Target, an ester cyclase from the Asgard group (possibly a single domain of the protein): MTNKKYQDLVREMYIAFNNRDWDGWTKYFDDKTIDYVPSLKEPLIGRKIIRENNKEFVKAIPNVKSEMTNIFGQDNWVCAQGIVTVTYVATKKSFRVPVCMIVKFEGDTVREIHEYFDQLSFQT

Starting nanobody, numbered sequentially rather than by an antibody scheme: QVQLVESGGGLVQAEGSLRLSCLVSGDAKNLLFIGWYRQAPGKQREFVARILNFGIIEYADSVRGRFTISKDNSKKTLYLQMGSLQPEDTAVYYCRLRGADDYWGQGTQVTVSS

Predicted starting complex, target first:
Amino acid sequence: MTNKKYQDLVREMYIAFNNRDWDGWTKYFDDKTIDYVPSLKEPLIGRKIIRENNKEFVKAIPNVKSEMTNIFGQDNWVCAQGIVTVTYVATKKSFRVPVCMIVKFEGDTVREIHEYFDQLSFQT
Amino acid sequence: QVQLVESGGGLVQAEGSLRLSCLVSGDAKNLLFIGWYRQAPGKQREFVARILNFGIIEYADSVRGRFTISKDNSKKTLYLQMGSLQPEDTAVYYCRLRGADDYWGQGTQVTVSS
Repeated sequence: MTNKKYQDLVREMYIAFNNRDWDGWTKYFDDKTIDYVPSLKEPLIGRKIIRENNKEFVKAIPNVKSEMTNIFGQDNWVCAQGIVTVTYVATKKSFRVPVCMIVKFEGDTVREIHEYFDQLSFQT
Repeated sequence: QVQLVESGGGLVQAEGSLRLSCLVSGDAKNLLFIGWYRQAPGKQREFVARILNFGIIEYADSVRGRFTISKDNSKKTLYLQMGSLQPEDTAVYYCRLRGADDYWGQGTQVTVSS
């Protein structure tokens, strides 16, 4: 699979996120997919739990939107840069949080996700 | 294999403060969030506050601005600082850790007198 094709798969993930389509977000994941999250000592492992994590994230900040601002890659790696926009309903505060997601593929499967952002940006 | 032990409950007058602690023993797999829930007599257990991964903190509307959730990973302890307490805050407070499995503590009683 070419890196251009891998980039297209990551573009699908961004679309799925904004549509709250968690089956689409995890379409290329399996039970060994690892999601490295900055605030966690241990990563999330497996499609099922990663899907549940996304549900909990959006439940906590239901107005969240994600915009990809740049995408590139080489071999089986893709880097997607973006802005996550958060508007808290209770406080009406709005934040733009720069994020980076690095995705490693093995064949047609997402093997690893590495997420980078300042976790303090989500605290009210 | 994960155990949660709450402490710090008690009797306090209205407008008073309490700090609850939840000691976490063991290692949870696939941690999603850790938080506080409460149950008043004759009512269903309700959400109070939680810390999700990604650093997200969520509060119930009824406690926002009065309660502060925090954690100390070196002490494996989750805290709930409760201020401006009212009789309506009277409940058993439970620590919850949601991961691959769902863990609850035994609860600590908070009683707020007028």

All structures and changes in binding described here are computational predictions, and none was checked by experiment.

The first mutant was A100→D, in CDR3 of the nanobody, where the alanine had no steady contact with the target. The swap was predicted to be neutral. The aspartate only grazed target I49, apparently too peripheral to matter, and the starting design remained the incumbent.

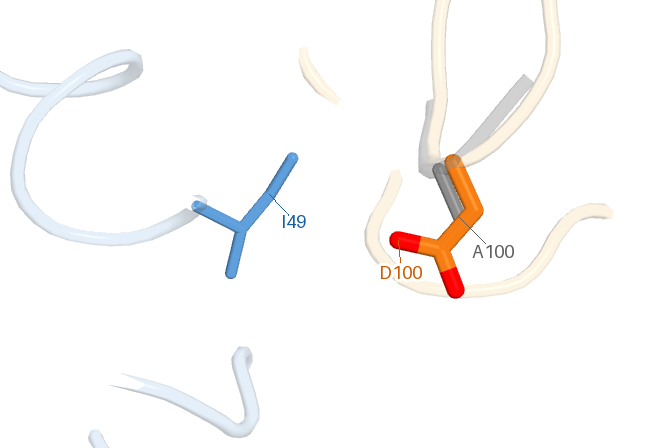
A100→D is shown beside target I49, with the old side chain in gray, the new one in orange and target residues in blue. The close-ups each come from a single predicted structure, whose polar contacts are dashed; only those that persist from model to model count as bonds in the text.

Next came F54→Y + I56→V in CDR2. The nanobody's F54 lay against target V37, F57, E115 and F117, and its I56 against target F57, I61 and F122. This pair was predicted to be beneficial and became the incumbent. Both positions kept their packing partners, while Y54 added a hydrogen bond to target E115 and a backbone hydrogen bond to target S39. Tyrosine plausibly suited a greasy site that also offered a carboxylate to its hydroxyl, although this mutant could not separate the two swaps.

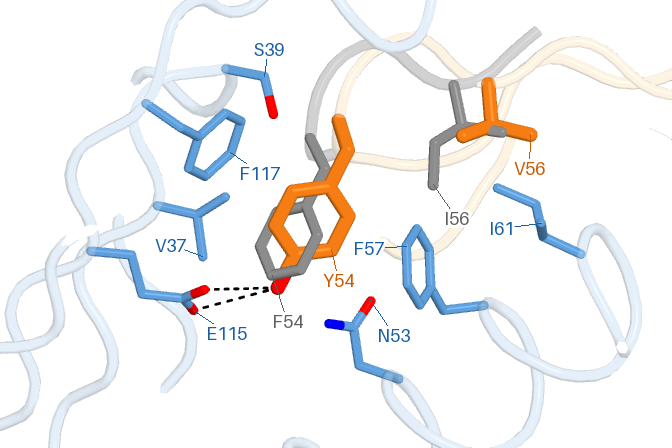
F54→Y + I56→V is shown with target V37, S39, F57, I61, E115 and F117.

N30→G + N53→F replaced two nanobody asparagines. N30, in CDR1, packed against target L44 and I49 and hydrogen-bonded to the backbone of I45. N53, in CDR2, touched target L40 and hydrogen-bonded to the target's own N53. The prediction was strongly deleterious, with no reliable binding pose. Neither new side chain could form a hydrogen bond, which may explain the loss, but either swap could have been responsible.

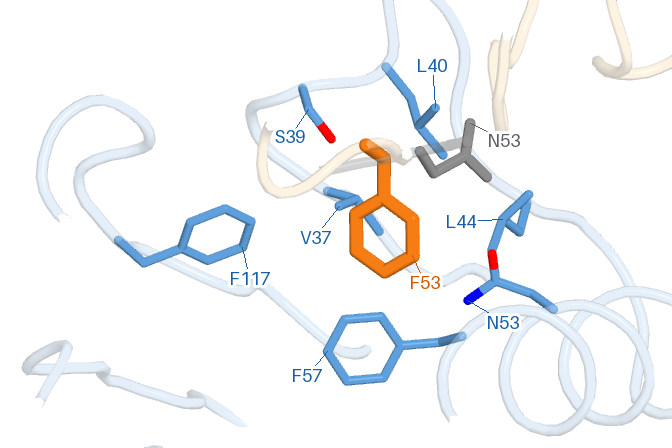
N53→F is shown among target V37, L40, L44, N53 and F57.

Y54→W + R98→Y altered both the tyrosine bonded to target E115 and a CDR3 arginine that formed a salt bridge with target E52. Together they were predicted to be highly deleterious, and the nanobody could not be placed with confidence. Tryptophan may have been too bulky for the site around target F57 and F117, and tyrosine could not supply the arginine's charge.

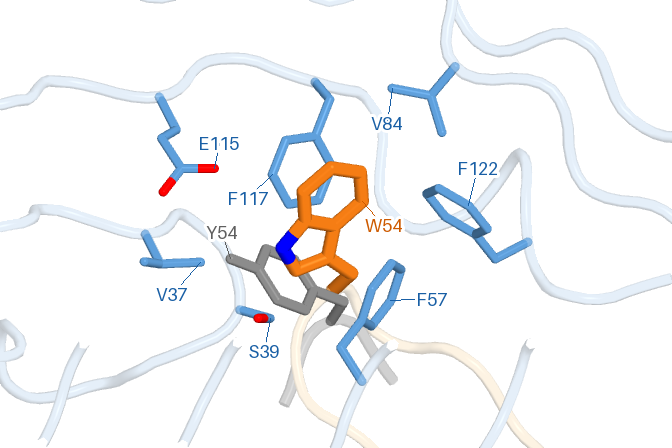
Y54→W is shown with target V37, F57, E115, F117 and F122.

In L52→F + Y54→F, the CDR2 leucine had rested on the target helix at E56 and A60, and the tyrosine had paired with target E115. This mutant was predicted to be severely deleterious and gave no dependable pose. Since the starting design had accommodated F54, suspicion fell more on F52, whose ring may not have fitted so close to the helix. That swap was not tested alone.

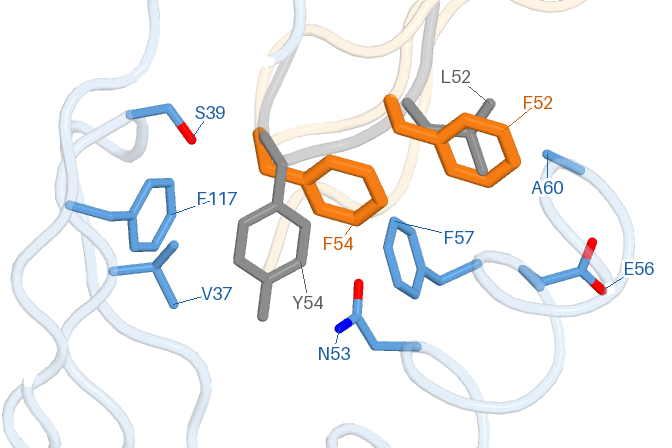
L52→F + Y54→F is shown with target V37, E56, F57, A60 and F117.

R98→Y was then tried by itself, replacing the nanobody's salt-bridge partner for target E52. A strongly deleterious effect was predicted. The tyrosine hardly reached E52, and a new contact between nanobody L32 and target L44 did not compensate. Losing the charge pair was the likely cause. Because this swap was so costly alone, the earlier double mutant said little about tryptophan at position 54.

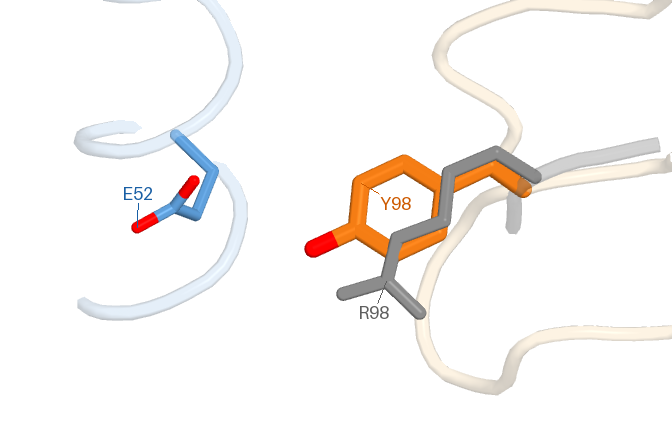
R98→Y is shown next to target E52.

The next mutant combined N53→Y + E58→D + A100→D. In the incumbent, nanobody N53 contacted target L40 and N53, E58 in CDR2 leaned on target A60, and A100 had no regular partner. The combination was predicted to be beneficial, and all three swaps were carried forward. Y53 spread across target V37, L40, L44 and N53 and hydrogen-bonded to the backbone of E42. D58 stayed on target A60, D100 brushed target I49, and nanobody L32 picked up target L44. The tyrosine offered the most plausible explanation, covering hydrophobic surface while finding a polar partner, but its contribution was not isolated.

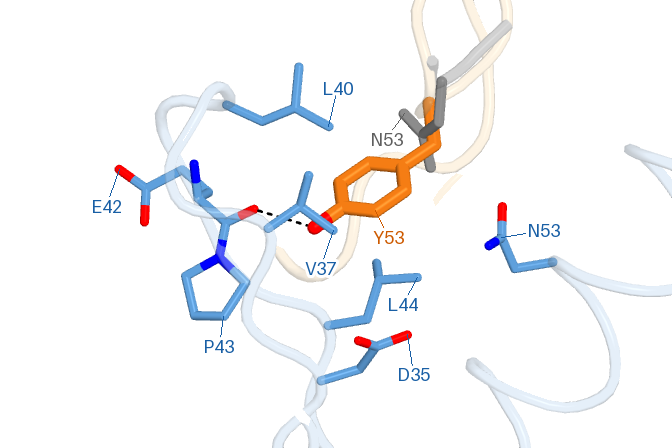
N53→Y is shown with target V37, L40, E42, L44 and N53.

N30→Y + L32→E changed CDR1, where N30 bonded to the backbone of target I45 and L32 packed against target L44, I49, E52 and N53. The swaps were predicted to be very deleterious, leaving no credible pose. Glutamate would have put a negative charge beside hydrophobic residues and the acidic E52, while tyrosine was unlikely to reproduce the asparagine's short hydrogen bond. Either might have sufficed.

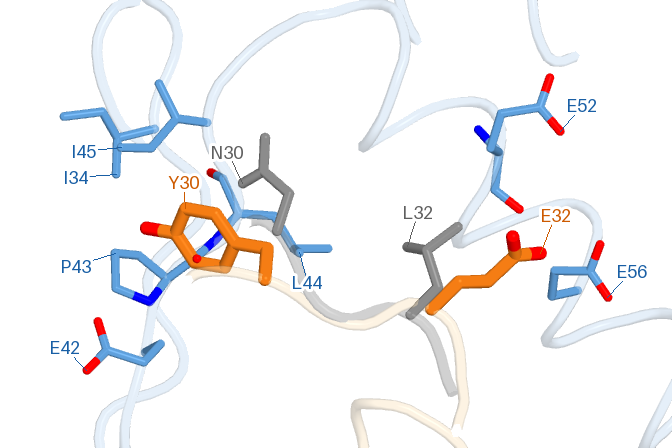
N30→Y + L32→E is overlaid on the incumbent's pose, near target L44, I45, E52 and E56.

R50→Q concerned the CDR2 arginine that formed a salt bridge with target E56. On its own, this swap was predicted to be strongly deleterious, and no trustworthy pose emerged. Glutamine remained polar but was shorter and uncharged, suggesting that this acidic stretch of helix needed a positive partner with enough reach.

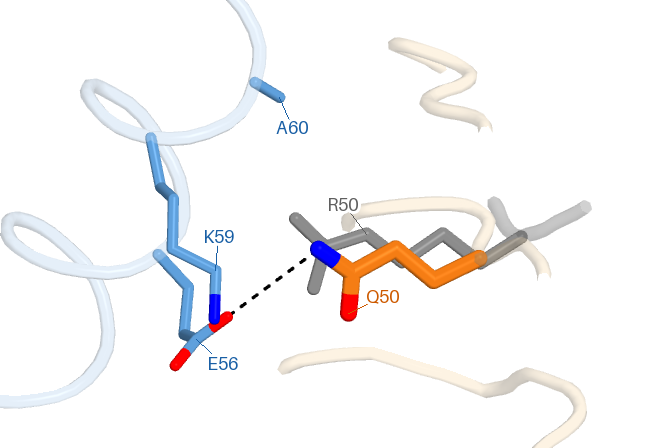
R50→Q is shown with target E56, K59 and A60.

F33→Y + D100→N paired a swap in CDR1, where the phenylalanine packed on target E56, with one in CDR3, where the aspartate skimmed target I49. Prediction marked the pair as highly deleterious, without a well-defined complex. The earlier contacts did not explain so large an effect. Position 100 had accepted both alanine and aspartate, which pointed tentatively to the added hydroxyl at 33.

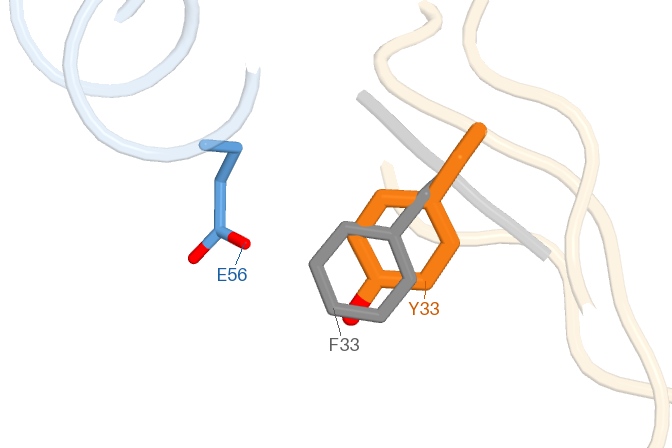
F33→Y is shown against target E56.

Y53→W + V56→K returned to CDR2. The tyrosine covered target V37, L40 and L44 and bonded to the E42 backbone, while the valine sat against target F57, I61 and F122. This mutant was predicted to be sharply deleterious, and its placement was uncertain. Lysine would have brought a charge into a hydrophobic patch, and tryptophan would have traded the hydroxyl for extra bulk. Their effects could not be told apart.

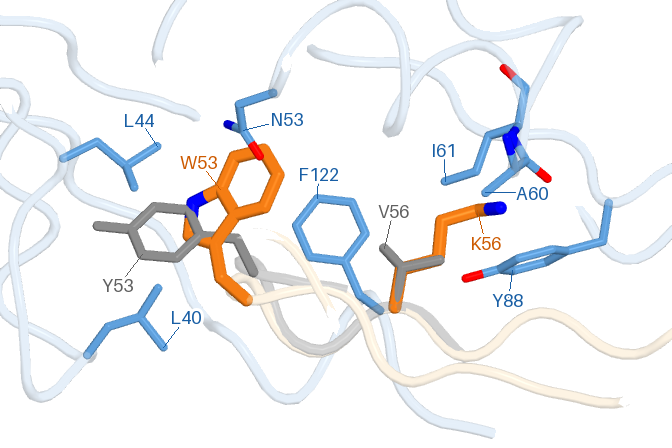
Y53→W + V56→K is overlaid on the incumbent's pose, with target L40, L44, N53, I61 and F122.

L32→I exchanged the CDR1 leucine lying on target L44, I49, E52 and N53 for its isomer. The swap was predicted to be beneficial, making this mutant the incumbent. Isoleucine touched the same residues, and nearby nanobody N30 now also packed on target I45. Branching closer to the backbone may have improved the fit or settled the loop, as the chemistry was essentially unchanged.

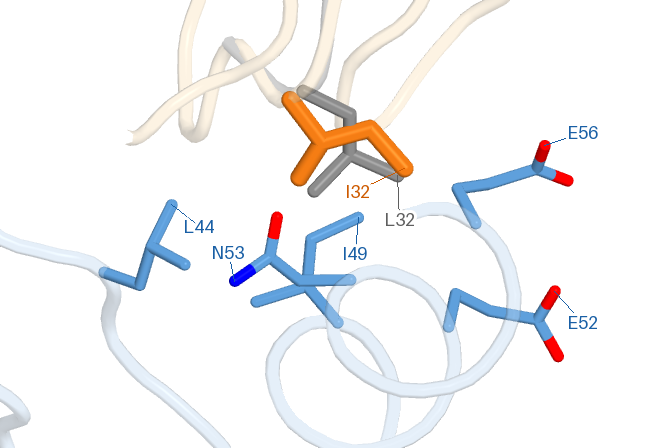
L32→I is shown with target L44, I49, E52 and N53.

L31→M + I32→T + Y53→R followed. By then nanobody L31 made only glancing contact with target L44, whereas I32 packed on target L44 and I49 and Y53 covered the patch around target V37 and L40. The triple mutant was predicted to be strongly deleterious and yielded no convincing pose. Threonine and arginine both made hydrophobic contacts more polar, a likelier cause than the conservative methionine, though none was tried singly.

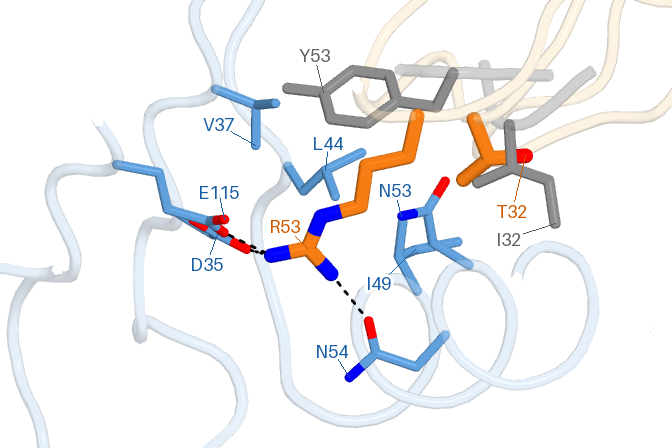
I32→T and Y53→R are shown with target D35, V37, L44, I49 and N53.

Y54→F removed only the hydroxyl from a nanobody residue that, in this incumbent, packed on target F57, E115 and F117 and hydrogen-bonded to E115. It was predicted to be deleterious, though less so than the other losses. The phenylalanine packed on target V37, F57, F117 and F122 and made a backbone hydrogen bond to target S39, but it lost E115. Ample packing thus seemed unable to replace that polar contact, supporting a role for the hydroxyl in the earlier gain from F54→Y + I56→V.

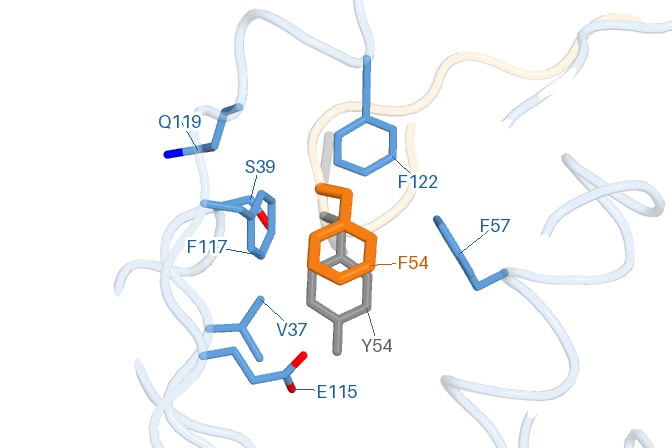
Y54→F is shown with target V37, S39, F57, E115, F117 and F122.

In I32→R + G55→D + V56→W, nanobody I32 had lain on target L44 and I49, G55 had lacked a steady contact, and V56 had met target F57, I61 and F122. The outcome was predicted to be severely deleterious, with no reliable pose. Arginine might have disrupted hydrophobic packing, aspartate might have strained the CDR2 loop, and tryptophan might have overfilled the valine's place. Blame could not be assigned among them.

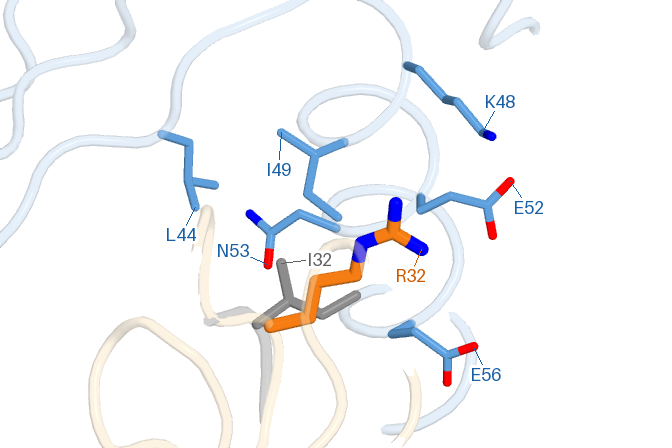
I32→R is overlaid on the incumbent's pose, near target L44, K48, I49, E52 and E56.

N30→K replaced the nanobody asparagine that nestled against target L44, I45 and I49 and bonded to the I45 backbone. This single swap was predicted to be highly deleterious, and no pose could be trusted. Together with the glycine and tyrosine mutants, it suggested that the site needed a compact, neutral side chain able to hydrogen-bond to the target's main chain.

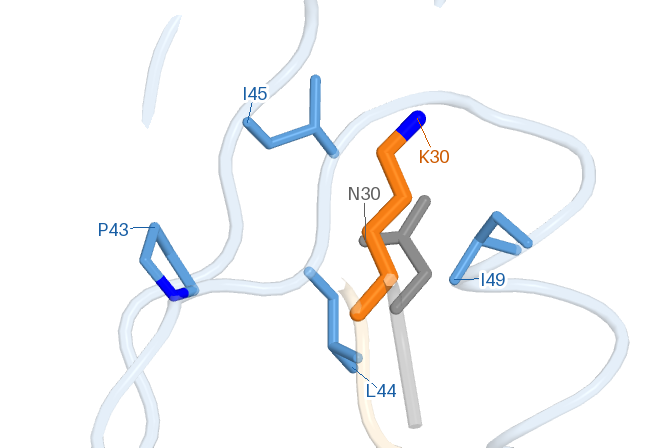
N30→K is shown with target P43, L44, I45 and I49.

Y54→S substituted a small alcohol for the nanobody tyrosine that contacted target F57, E115 and F117. The predicted effect was strongly deleterious. Serine retained only F57, and a new contact from nanobody L52 to that same target residue did not make up the difference. Comparison with the milder Y54→F suggested that the ring supplied essential packing and also carried the hydroxyl out to E115.

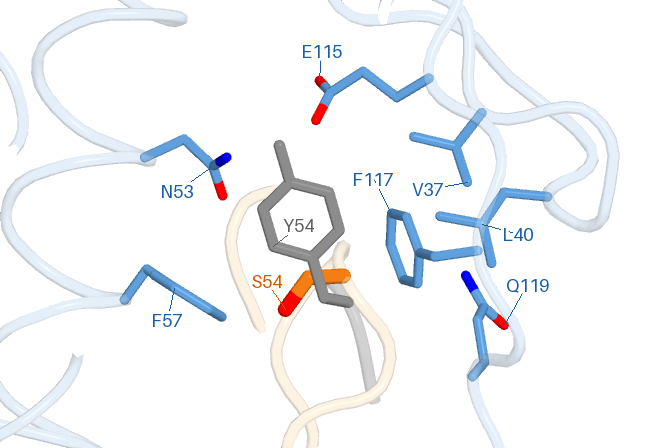
Y54→S is shown with target V37, F57, E115 and F117.

D58→F changed the CDR2 aspartate resting on target A60. It was predicted to be very deleterious, and the complex had no well-supported pose. That modest contact hardly accounted for the result. Since both glutamate and aspartate had been accommodated, the position may have favored an acid or simply disfavored a bulky ring.

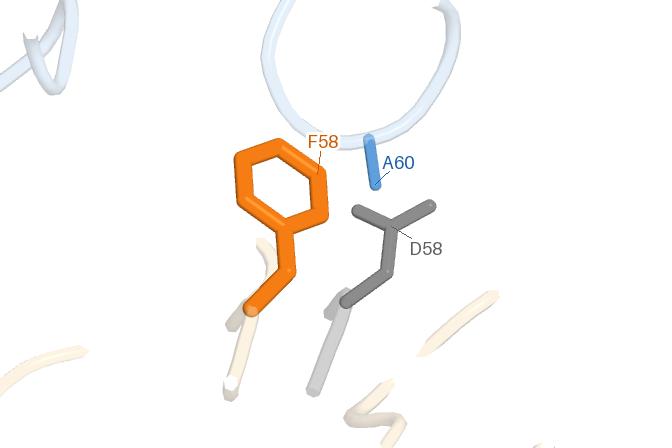
D58→F is shown beside target A60.

The best design was the incumbent established by L32→I, carrying L32→I + N53→Y + F54→Y + I56→V + E58→D + A100→D. It had a confidently modelled interface and was predicted to bind far better than the starting nanobody.

Final sequence: QVQLVESGGGLVQAEGSLRLSCLVSGDAKNLIFIGWYRQAPGKQREFVARILYYGVIDYADSVRGRFTISKDNSKKTLYLQMGSLQPEDTAVYYCRLRGDDDYWGQGTQVTVSS

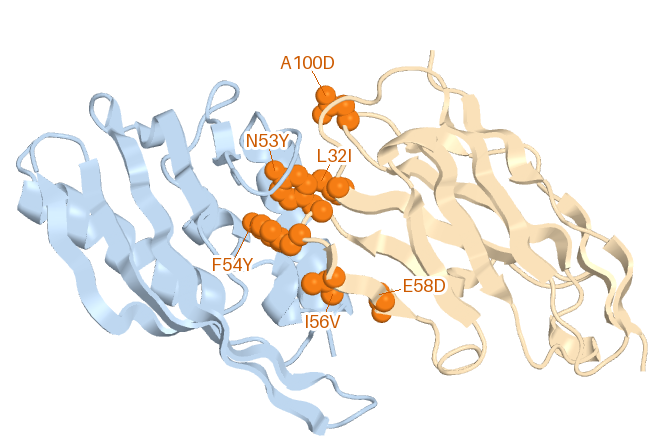
The final complex is shown with the target in pale blue, the nanobody in pale orange and the side chains that differ from the start as orange spheres.

Overall, the predictions favored a binder that covered the target's hydrophobic patches and met the polar groups beside them. In CDR2, that meant tyrosine at 54, with its ring on target F57 and F117 and its hydroxyl on E115. Less directly, it meant tyrosine at 53, spanning target V37, L40 and L44 and bonding to the E42 backbone, and a compact aliphatic residue at 56 against target F57, I61 and F122. In CDR1, they favored asparagine at 30 for the backbone of target I45, and isoleucine over leucine at 32 against target L44 and I49. Along the acidic helix, they favored keeping nanobody R50 for target E56, with F33 and L52 packed alongside and an acid at 58. Nanobody R98 also appeared worth keeping, although its salt bridge to target E52 was not among the final modelled contacts.

The clearest things to avoid, each shown by a single swap, were losing either of those arginines, removing the ring or hydroxyl at 54, and placing lysine at 30 or phenylalanine at 58. Charged or polar residues at 32, charge or bulk at 56, and larger side chains at 33, 52 and 53 were also disfavored, but only in combinations, so those cautions were less certain.